A tryptophan, with its broad ring and hydrogen-bonding nitrogen, stands out on the largely helical surface explored here. It belongs to Cmr5, a protein of type III-B CRISPR systems, and the candidate partner is a 72-residue minibinder.

Target: MRPSIAQERAKHALNEIRKINNDNGRYSSDNKNKYASYVESLPATILANGLGQAMATLLAQAKGDKEDLHYVLYNSIQSWLCRDHSQAPYRNAEDLMEAIVNSSRETYIQAQMEALAYLEWLKKFAVAFFKKETVVEKEETS

Starting binder: SEEEEAERKFLIAKRLLKEILKLLMGMGDEAGVERMVDIVREYFSDPNVDLDGFIEVLKKALKKAEEAAAAQ

All the structures and effects on binding below come from computation, and none from experiment. Each mutant is made from the best design so far, the baseline, and compared with it. At the outset, the model cannot place the binder on the target with confidence.

What happens when Leu21, in the binder's first helix, becomes Phe?

Prediction: Affinity is essentially unchanged. An aromatic ring replaces a branched hydrophobic side chain, but neither version finds a reliable position on Cmr5, so there are no contacts to compare. Leu21 stays.

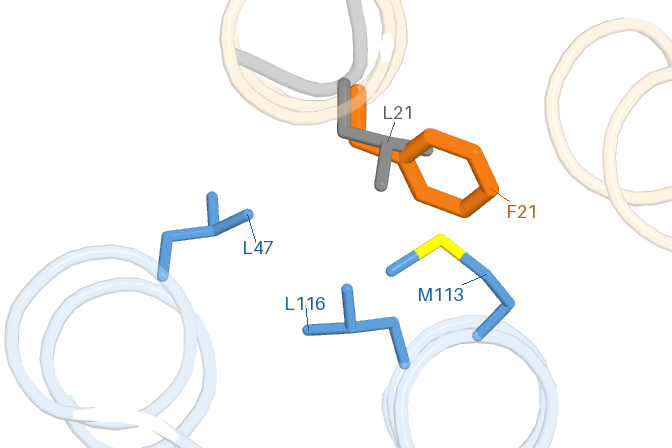
Leu21 to Phe near the target's Leu47, Met113 and Leu116, with the old side chain gray, the new one orange and target residues blue. These views use one predicted model apiece and draw its polar contacts as dashes; the text follows the consensus of the predictions, so the two can differ.

What about Phe10 to Leu and Lys22 to Tyr in the first helix, with Glu34 to Lys in the second?

Prediction: This mutant is less likely to bind, by the model. It loses one ring, gains another and reverses a charge. With the placement still uncertain, contacts cannot explain the decline, and all three edits are dropped.

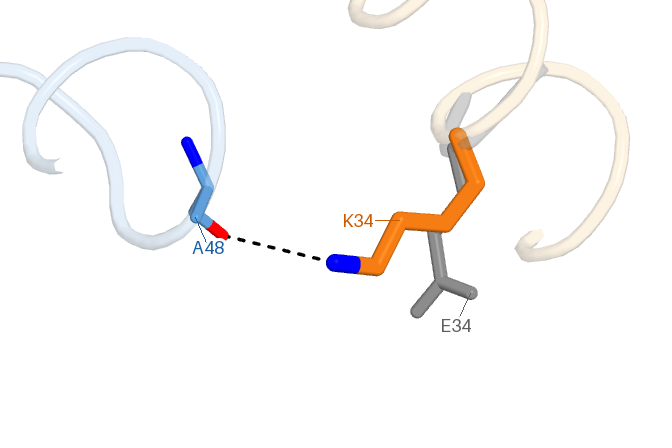
Glu34 to Lys near the target's Ala48, with the old binder laid onto the new pose.

How does the binder respond to Glu19 to Arg in the first helix and Val37 to Ser in the second?

Prediction: The pair stabilizes the modelled complex greatly. A well-defined interface appears, in which Ser37 rests against the target's Met113 and hydrogen-bonds to both the side chain and the backbone of Glu114. Valine has no hydroxyl to offer there. Arg19 makes no lasting contact with Cmr5, which suggests that serine matters more, though neither edit is tested alone. Both enter the baseline.

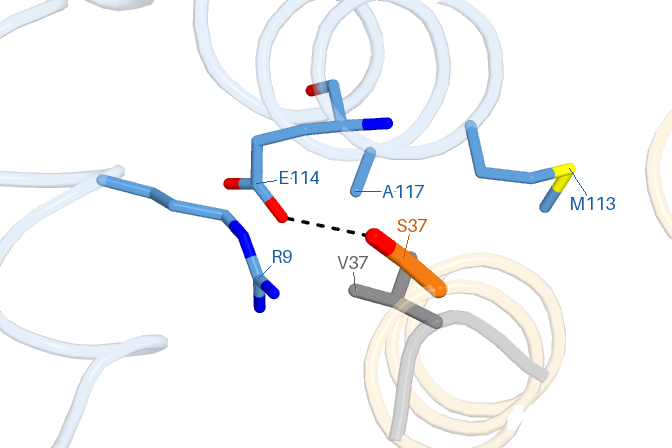
Val37 to Ser among the target's Arg9, Met113, Glu114 and Ala117.

What does Phe44 to Tyr do in the second helix?

Prediction: Affinity is far lower. Phe44 lies against the target's Glu106, Ile109 and Gln110, and its backbone hydrogen-bonds to Gln110. With a hydroxyl added to the ring, the binder docks differently: Tyr44 meets the target's Leu47, Met113 and Leu116 and bonds to the Met113 backbone. The new arrangement apparently fails to replace what is lost, so Phe44 stays.

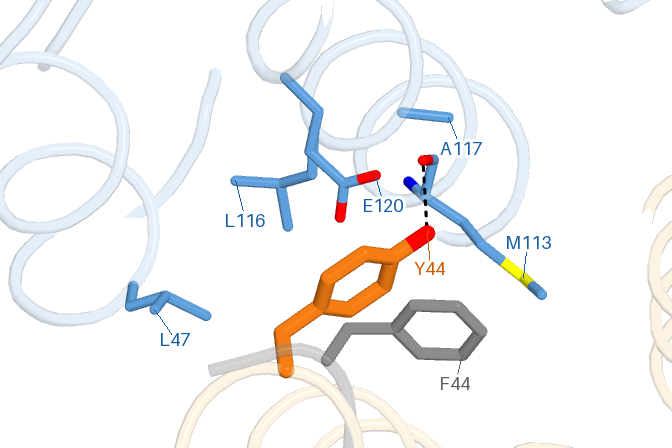
Phe44 to Tyr near the target's Leu47, Met113 and Leu116, with the old binder laid onto the new pose.

And Glu34 to Met, also in the second helix?

Prediction: The model finds binding much less likely. Glu34 forms a salt bridge with the target's Arg9, accepts a hydrogen bond from Trp121 and nestles against Ala6 and Ala117. Methionine offers similar reach without the carboxylate, and the binder no longer docks convincingly. Those polar links probably help fix its position, and Glu34 is retained.

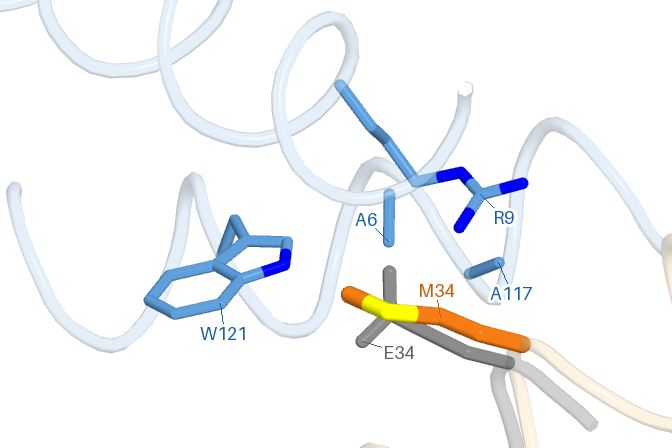
Glu34 to Met beside the target's Ala6, Arg9, Ala117 and Trp121.

One turn along, what comes of Asp38 to His?

Prediction: The edit destabilizes the modelled complex. Asp38 pairs with the target's Arg9 but also sits close to the like-charged Glu114. His38 keeps no steady hold on the target, and the binder's Ser37 loses its bond to the Glu114 backbone. The salt bridge seems worth the nearby repulsion, so aspartate remains.

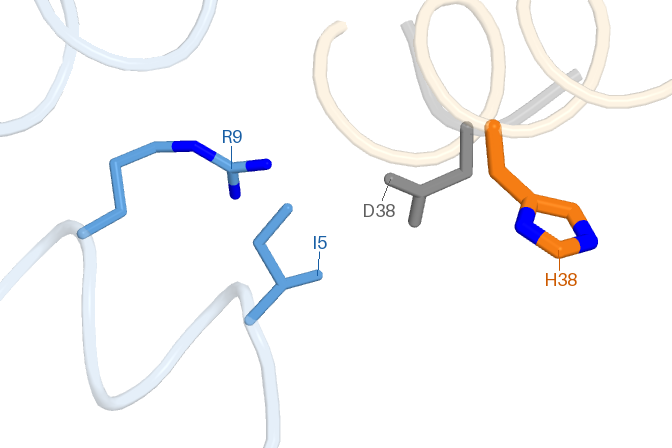
Asp38 to His near the target's Ile5 and Arg9.

Does Lys22 to Glu, in the first helix, make a difference?

Prediction: Affinity stays about level. Lys22 leans on the target's Leu47, whereas Glu22 only grazes it. Neither that contact nor the sign of the charge appears to count for much, and the baseline keeps lysine.

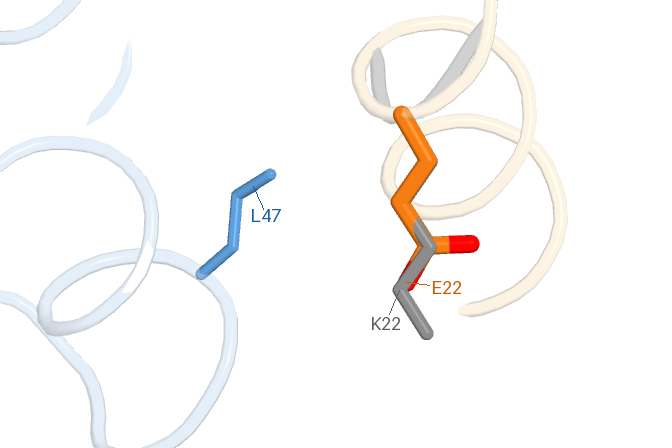
Lys22 to Glu beside the target's Leu47.

Next door, how does Leu21 to Met fare?

Prediction: The mutant is more likely to bind, by the model. Leu21 already touches the target's Leu47 and Met113, and Met21 extends the contact to Leu116. A longer, flexible side chain plausibly fits this hydrophobic patch more fully. Elsewhere, the binder's Phe10 gains contact with the target's Glu106, while Phe44 gives up its backbone bond to Gln110. Met21 joins the baseline.

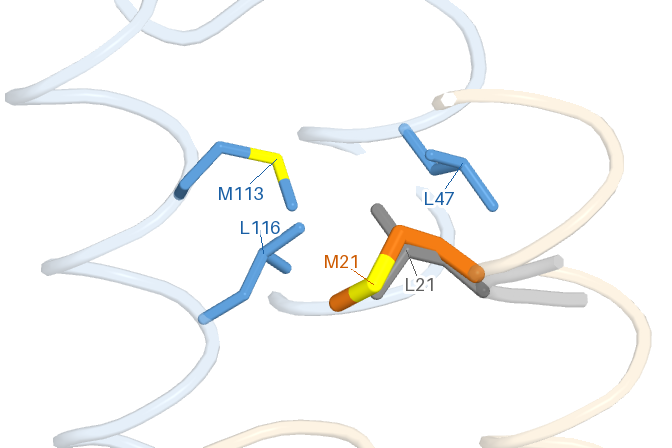
Leu21 to Met against the target's Leu47, Met113 and Leu116.

What about Asp29 to Asn, in the loop between those helices?

Prediction: The modelled complex is about as stable as before. Neither residue engages Cmr5 consistently, which probably explains why removing the charge matters so little. The edit is set aside.

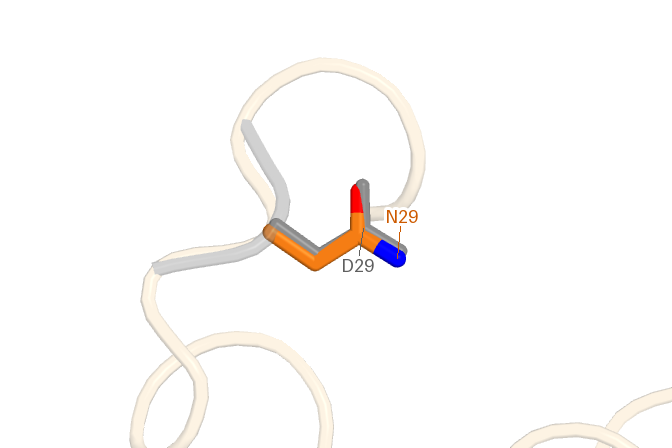
Asp29 to Asn, with no target residue near enough to be drawn.

With Met21 in place, what does Phe44 to Tyr do?

Prediction: Affinity falls sharply. The baseline's ring sits against the target's Glu106, Ile109 and Gln110, while the tyrosine mutant has no dependable placement. The contacts do not reveal why a single hydroxyl has such an effect, and Phe44 is kept.

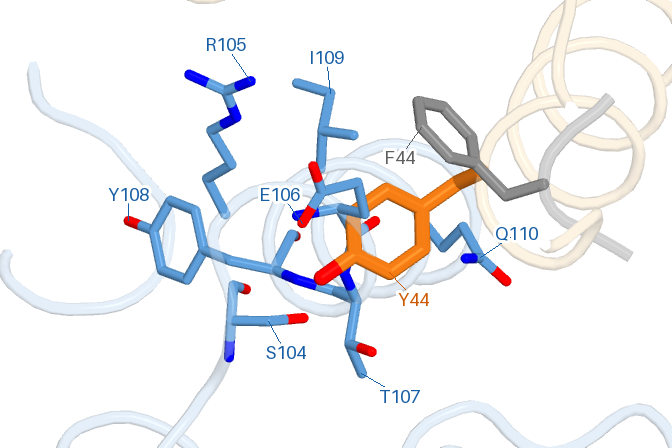
Phe44 to Tyr near the target's Glu106, Ile109 and Gln110, with the mutant laid onto the baseline's pose.

What if Lys14 to Tyr in the first helix accompanies Val40 to Glu and Phe44 to Asn in the second?

Prediction: Together they strongly destabilize the modelled complex. Lys14 only brushes the target's Ile109, but Val40 fits against Ile109, Gln110 and Met113, with Phe44 alongside. The mutant loses its defined position. Putting a charge and a small amide on this partly hydrophobic surface is a likely cause, though the edits cannot be separated. None is kept.

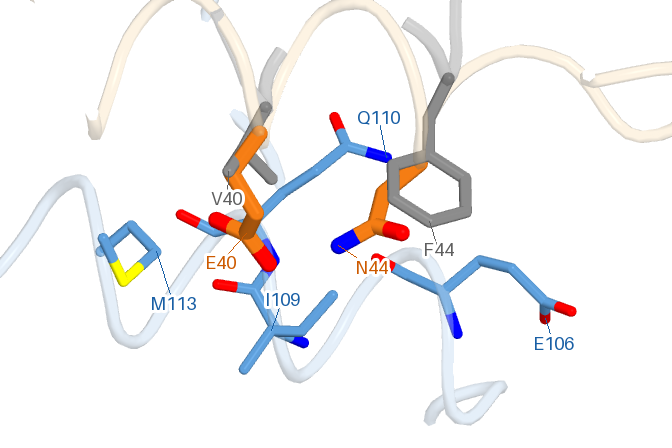
Val40 to Glu and Phe44 to Asn near the target's Glu106, Ile109, Gln110 and Met113, with the mutant laid onto the baseline's pose.

How do Glu34 to Asp and Ser37 to Thr play out in the second helix?

Prediction: Binding becomes far less likely, by the model. The shorter Asp34 still pairs with the target's Arg9 but loses the hydrogen bond to Trp121. Thr37, bulkier by a methyl group, presses against the target's Met113, Glu114 and Ala117 without serine's bonds to Glu114. Exact geometry seems to matter even when the chemistry is conserved, although either edit could be responsible. Both are discarded.

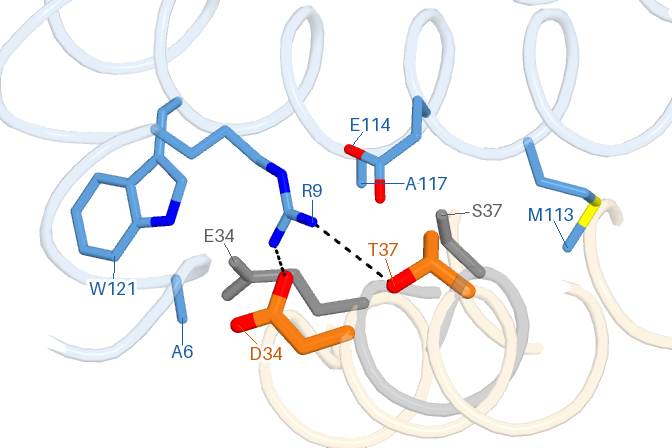
Glu34 to Asp and Ser37 to Thr among the target's Arg9, Met113, Glu114, Ala117 and Trp121.

What follows from Lys14 to Glu in the first helix, with Glu30 to Thr and Phe44 to Tyr in the second?

Prediction: Affinity is higher. Glu14 forms a salt bridge with the target's Arg105 and settles against Ile109. Glu30 had paired with the target's Lys124 at the price of sitting near the negative Glu120. Neutral Thr30 hydrogen-bonds to both and also touches Trp121. Tyr44 occupies phenylalanine's usual place, with the backbone bond to Gln110 restored.

Since tyrosine alone fares badly twice, better charge matching at binder positions 14 and 30 may be what accommodates it, but no edit can be credited individually. All three pass into the baseline.

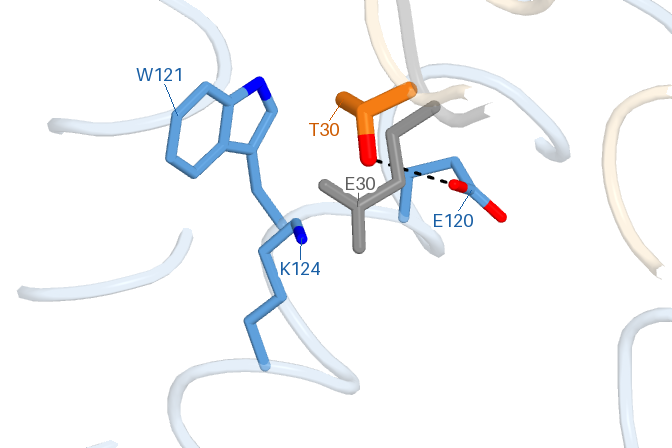
Glu30 to Thr beside the target's Glu120, Trp121 and Lys124.

What of Arg19 to Glu and Met25 to Lys in the first helix, plus Ser45 to Ala in the second?

Prediction: The modelled complex is much less stable. Met25 covers the target's Pro43, Leu47 and Leu116, whereas Lys25 keeps only Pro43, and the binder's Met21 slips off Leu47 too. Position 19 has no regular partner either way, and Ala45 loses just a faint touch on the target's Gln110. The charge at the hydrophobic patch is the leading suspect, and the baseline stands.

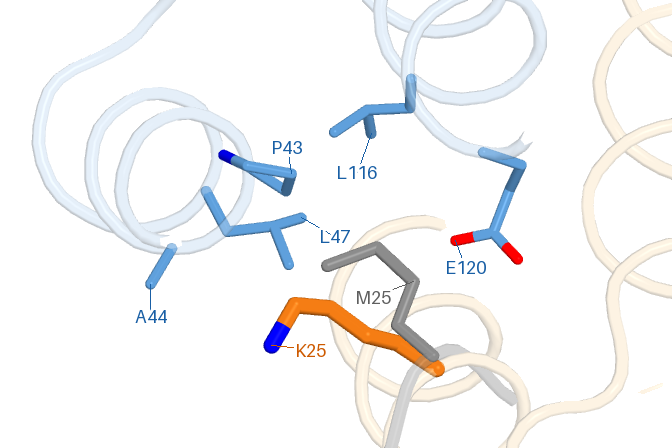
Met25 to Lys near the target's Pro43, Leu47 and Leu116.

How does the second helix take Val33 to Leu, Glu34 to Trp and Tyr44 to Arg?

Prediction: This mutant is much less likely to bind, by the model, and has no clear docking position. Val33 had fitted against the target's Leu116, Ala117 and Glu120, where leucine may be too large. Trp34 cannot form a salt bridge with the target's Arg9, and Arg44 removes the ring from Ile109. Any of these could contribute, and none is adopted.

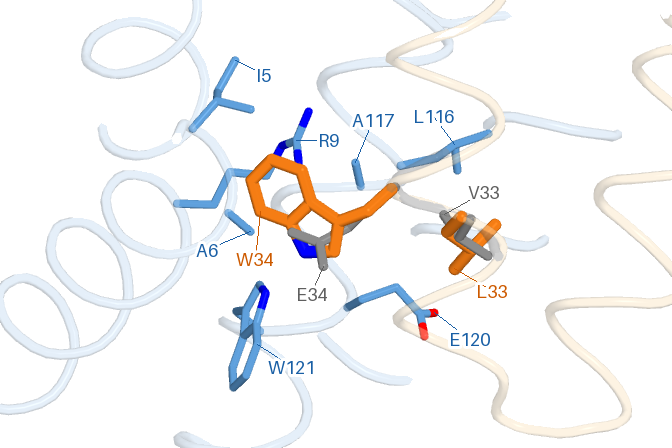
Val33 to Leu and Glu34 to Trp near the target's Arg9, Leu116, Ala117 and Trp121, with the mutant laid onto the baseline's pose.

What does Glu34 to Lys do on its own?

Prediction: Affinity is far lower. A positive group replaces the carboxylate that links the target's Arg9 and Trp121, and the model can no longer seat the binder reliably. As with methionine, those links are unavailable, and repulsion from Arg9 may add to the cost. Glu34 stays.

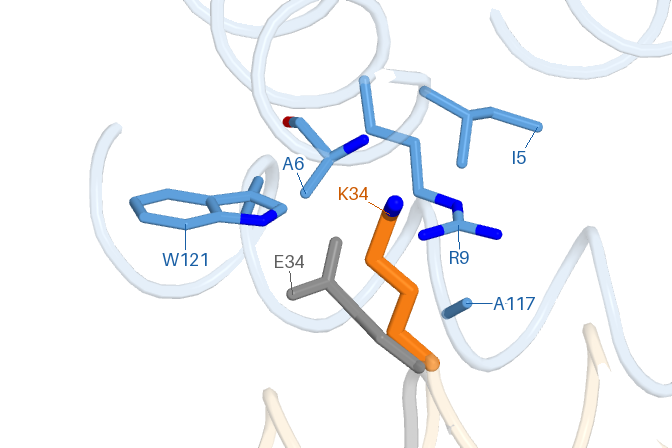
Glu34 to Lys near the target's Arg9 and Trp121, with the mutant laid onto the baseline's pose.

Back in the first helix, what about Met25 to Glu?

Prediction: The edit severely destabilizes the modelled complex, leaving its arrangement uncertain. The target's Pro43, Leu47 and Leu116 suit methionine's nonpolar chain and offer a carboxylate no compensating charge. Together with the lysine mutant, this suggests that the patch disfavors either sign. Met25 remains.

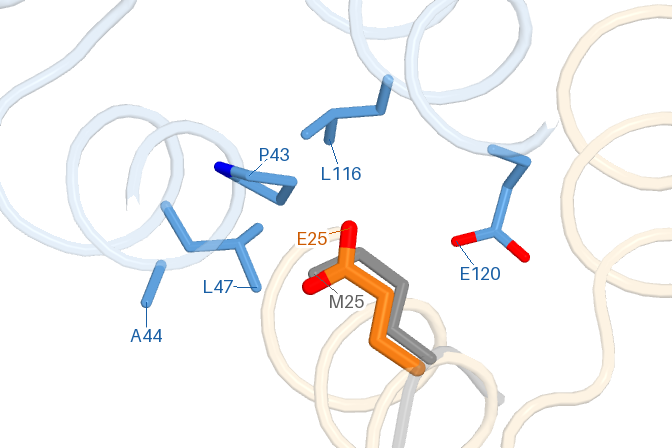
Met25 to Glu near the target's Pro43, Leu47 and Leu116, with the mutant laid onto the baseline's pose.

How does Leu17 to Arg, in the same helix, compare?

Prediction: Affinity drops steeply. Leu17 merely skims the target's Ile109 and Met113, while Arg17 lies firmly against both. However, the binder's Glu14 and Val40 lose contact with Ile109, and its Lys18 loses a hydrogen bond to the target's Leu47 backbone. The large, charged side chain seems to displace its neighbors, so leucine is kept.

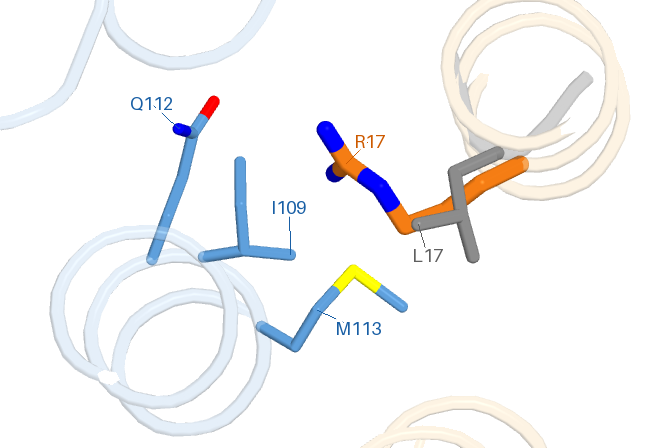
Leu17 to Arg beside the target's Ile109, Gln112 and Met113.

The best design overall carries Lys14 to Glu, Glu19 to Arg, Leu21 to Met, Glu30 to Thr, Val37 to Ser and Phe44 to Tyr. Its predicted affinity is far higher than at the start, and its interface is modelled with confidence.

Final binder: SEEEEAERKFLIAERLLKRIMKLLMGMGDTAGVERMSDIVREYYSDPNVDLDGFIEVLKKALKKAEEAAAAQ

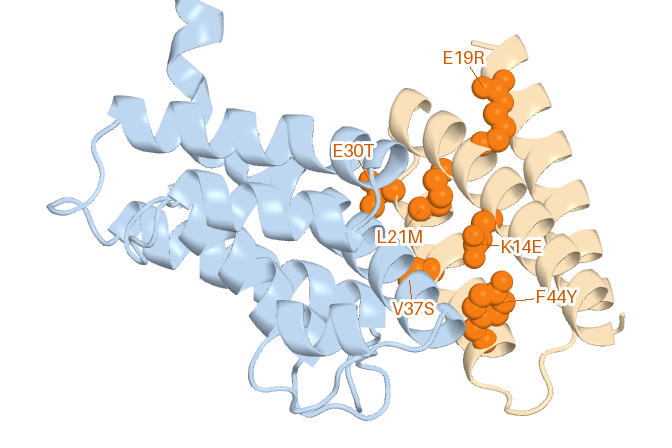
The whole final complex, with the target pale blue, the binder pale orange and side chains that differ from the start shown as orange spheres.

For this target, the predictions favor a hydrophobic center bordered by well-matched polar groups. The binder's Met21 and Met25 cover the patch around the target's Leu47 and Leu116, supported by compact valines at binder positions 33 and 40. A ring at position 44 lies on the target's Ile109 and Gln110, with tyrosine favored only in the company of Glu14 and Thr30.

Among the polar positions, the clearest predicted preference is for the binder's Glu34, which reaches both Arg9 and Trp121 on the target. The favored design also has Asp38 pairing with the target's Arg9, Glu7 and Glu14 with its Arg105, and Arg41 with its Glu114. Small hydroxyl side chains complete the fit: Ser37 at the target's Glu114, and Thr30 at its Glu120 and Lys124.

The predictions argue against charge at binder position 25, arginine at 17, and removing the acid at 34 or 38. Even the conservative pairing of Asp34 with Thr37 is disfavored, while the swaps tried at positions 22 and 29 make little difference.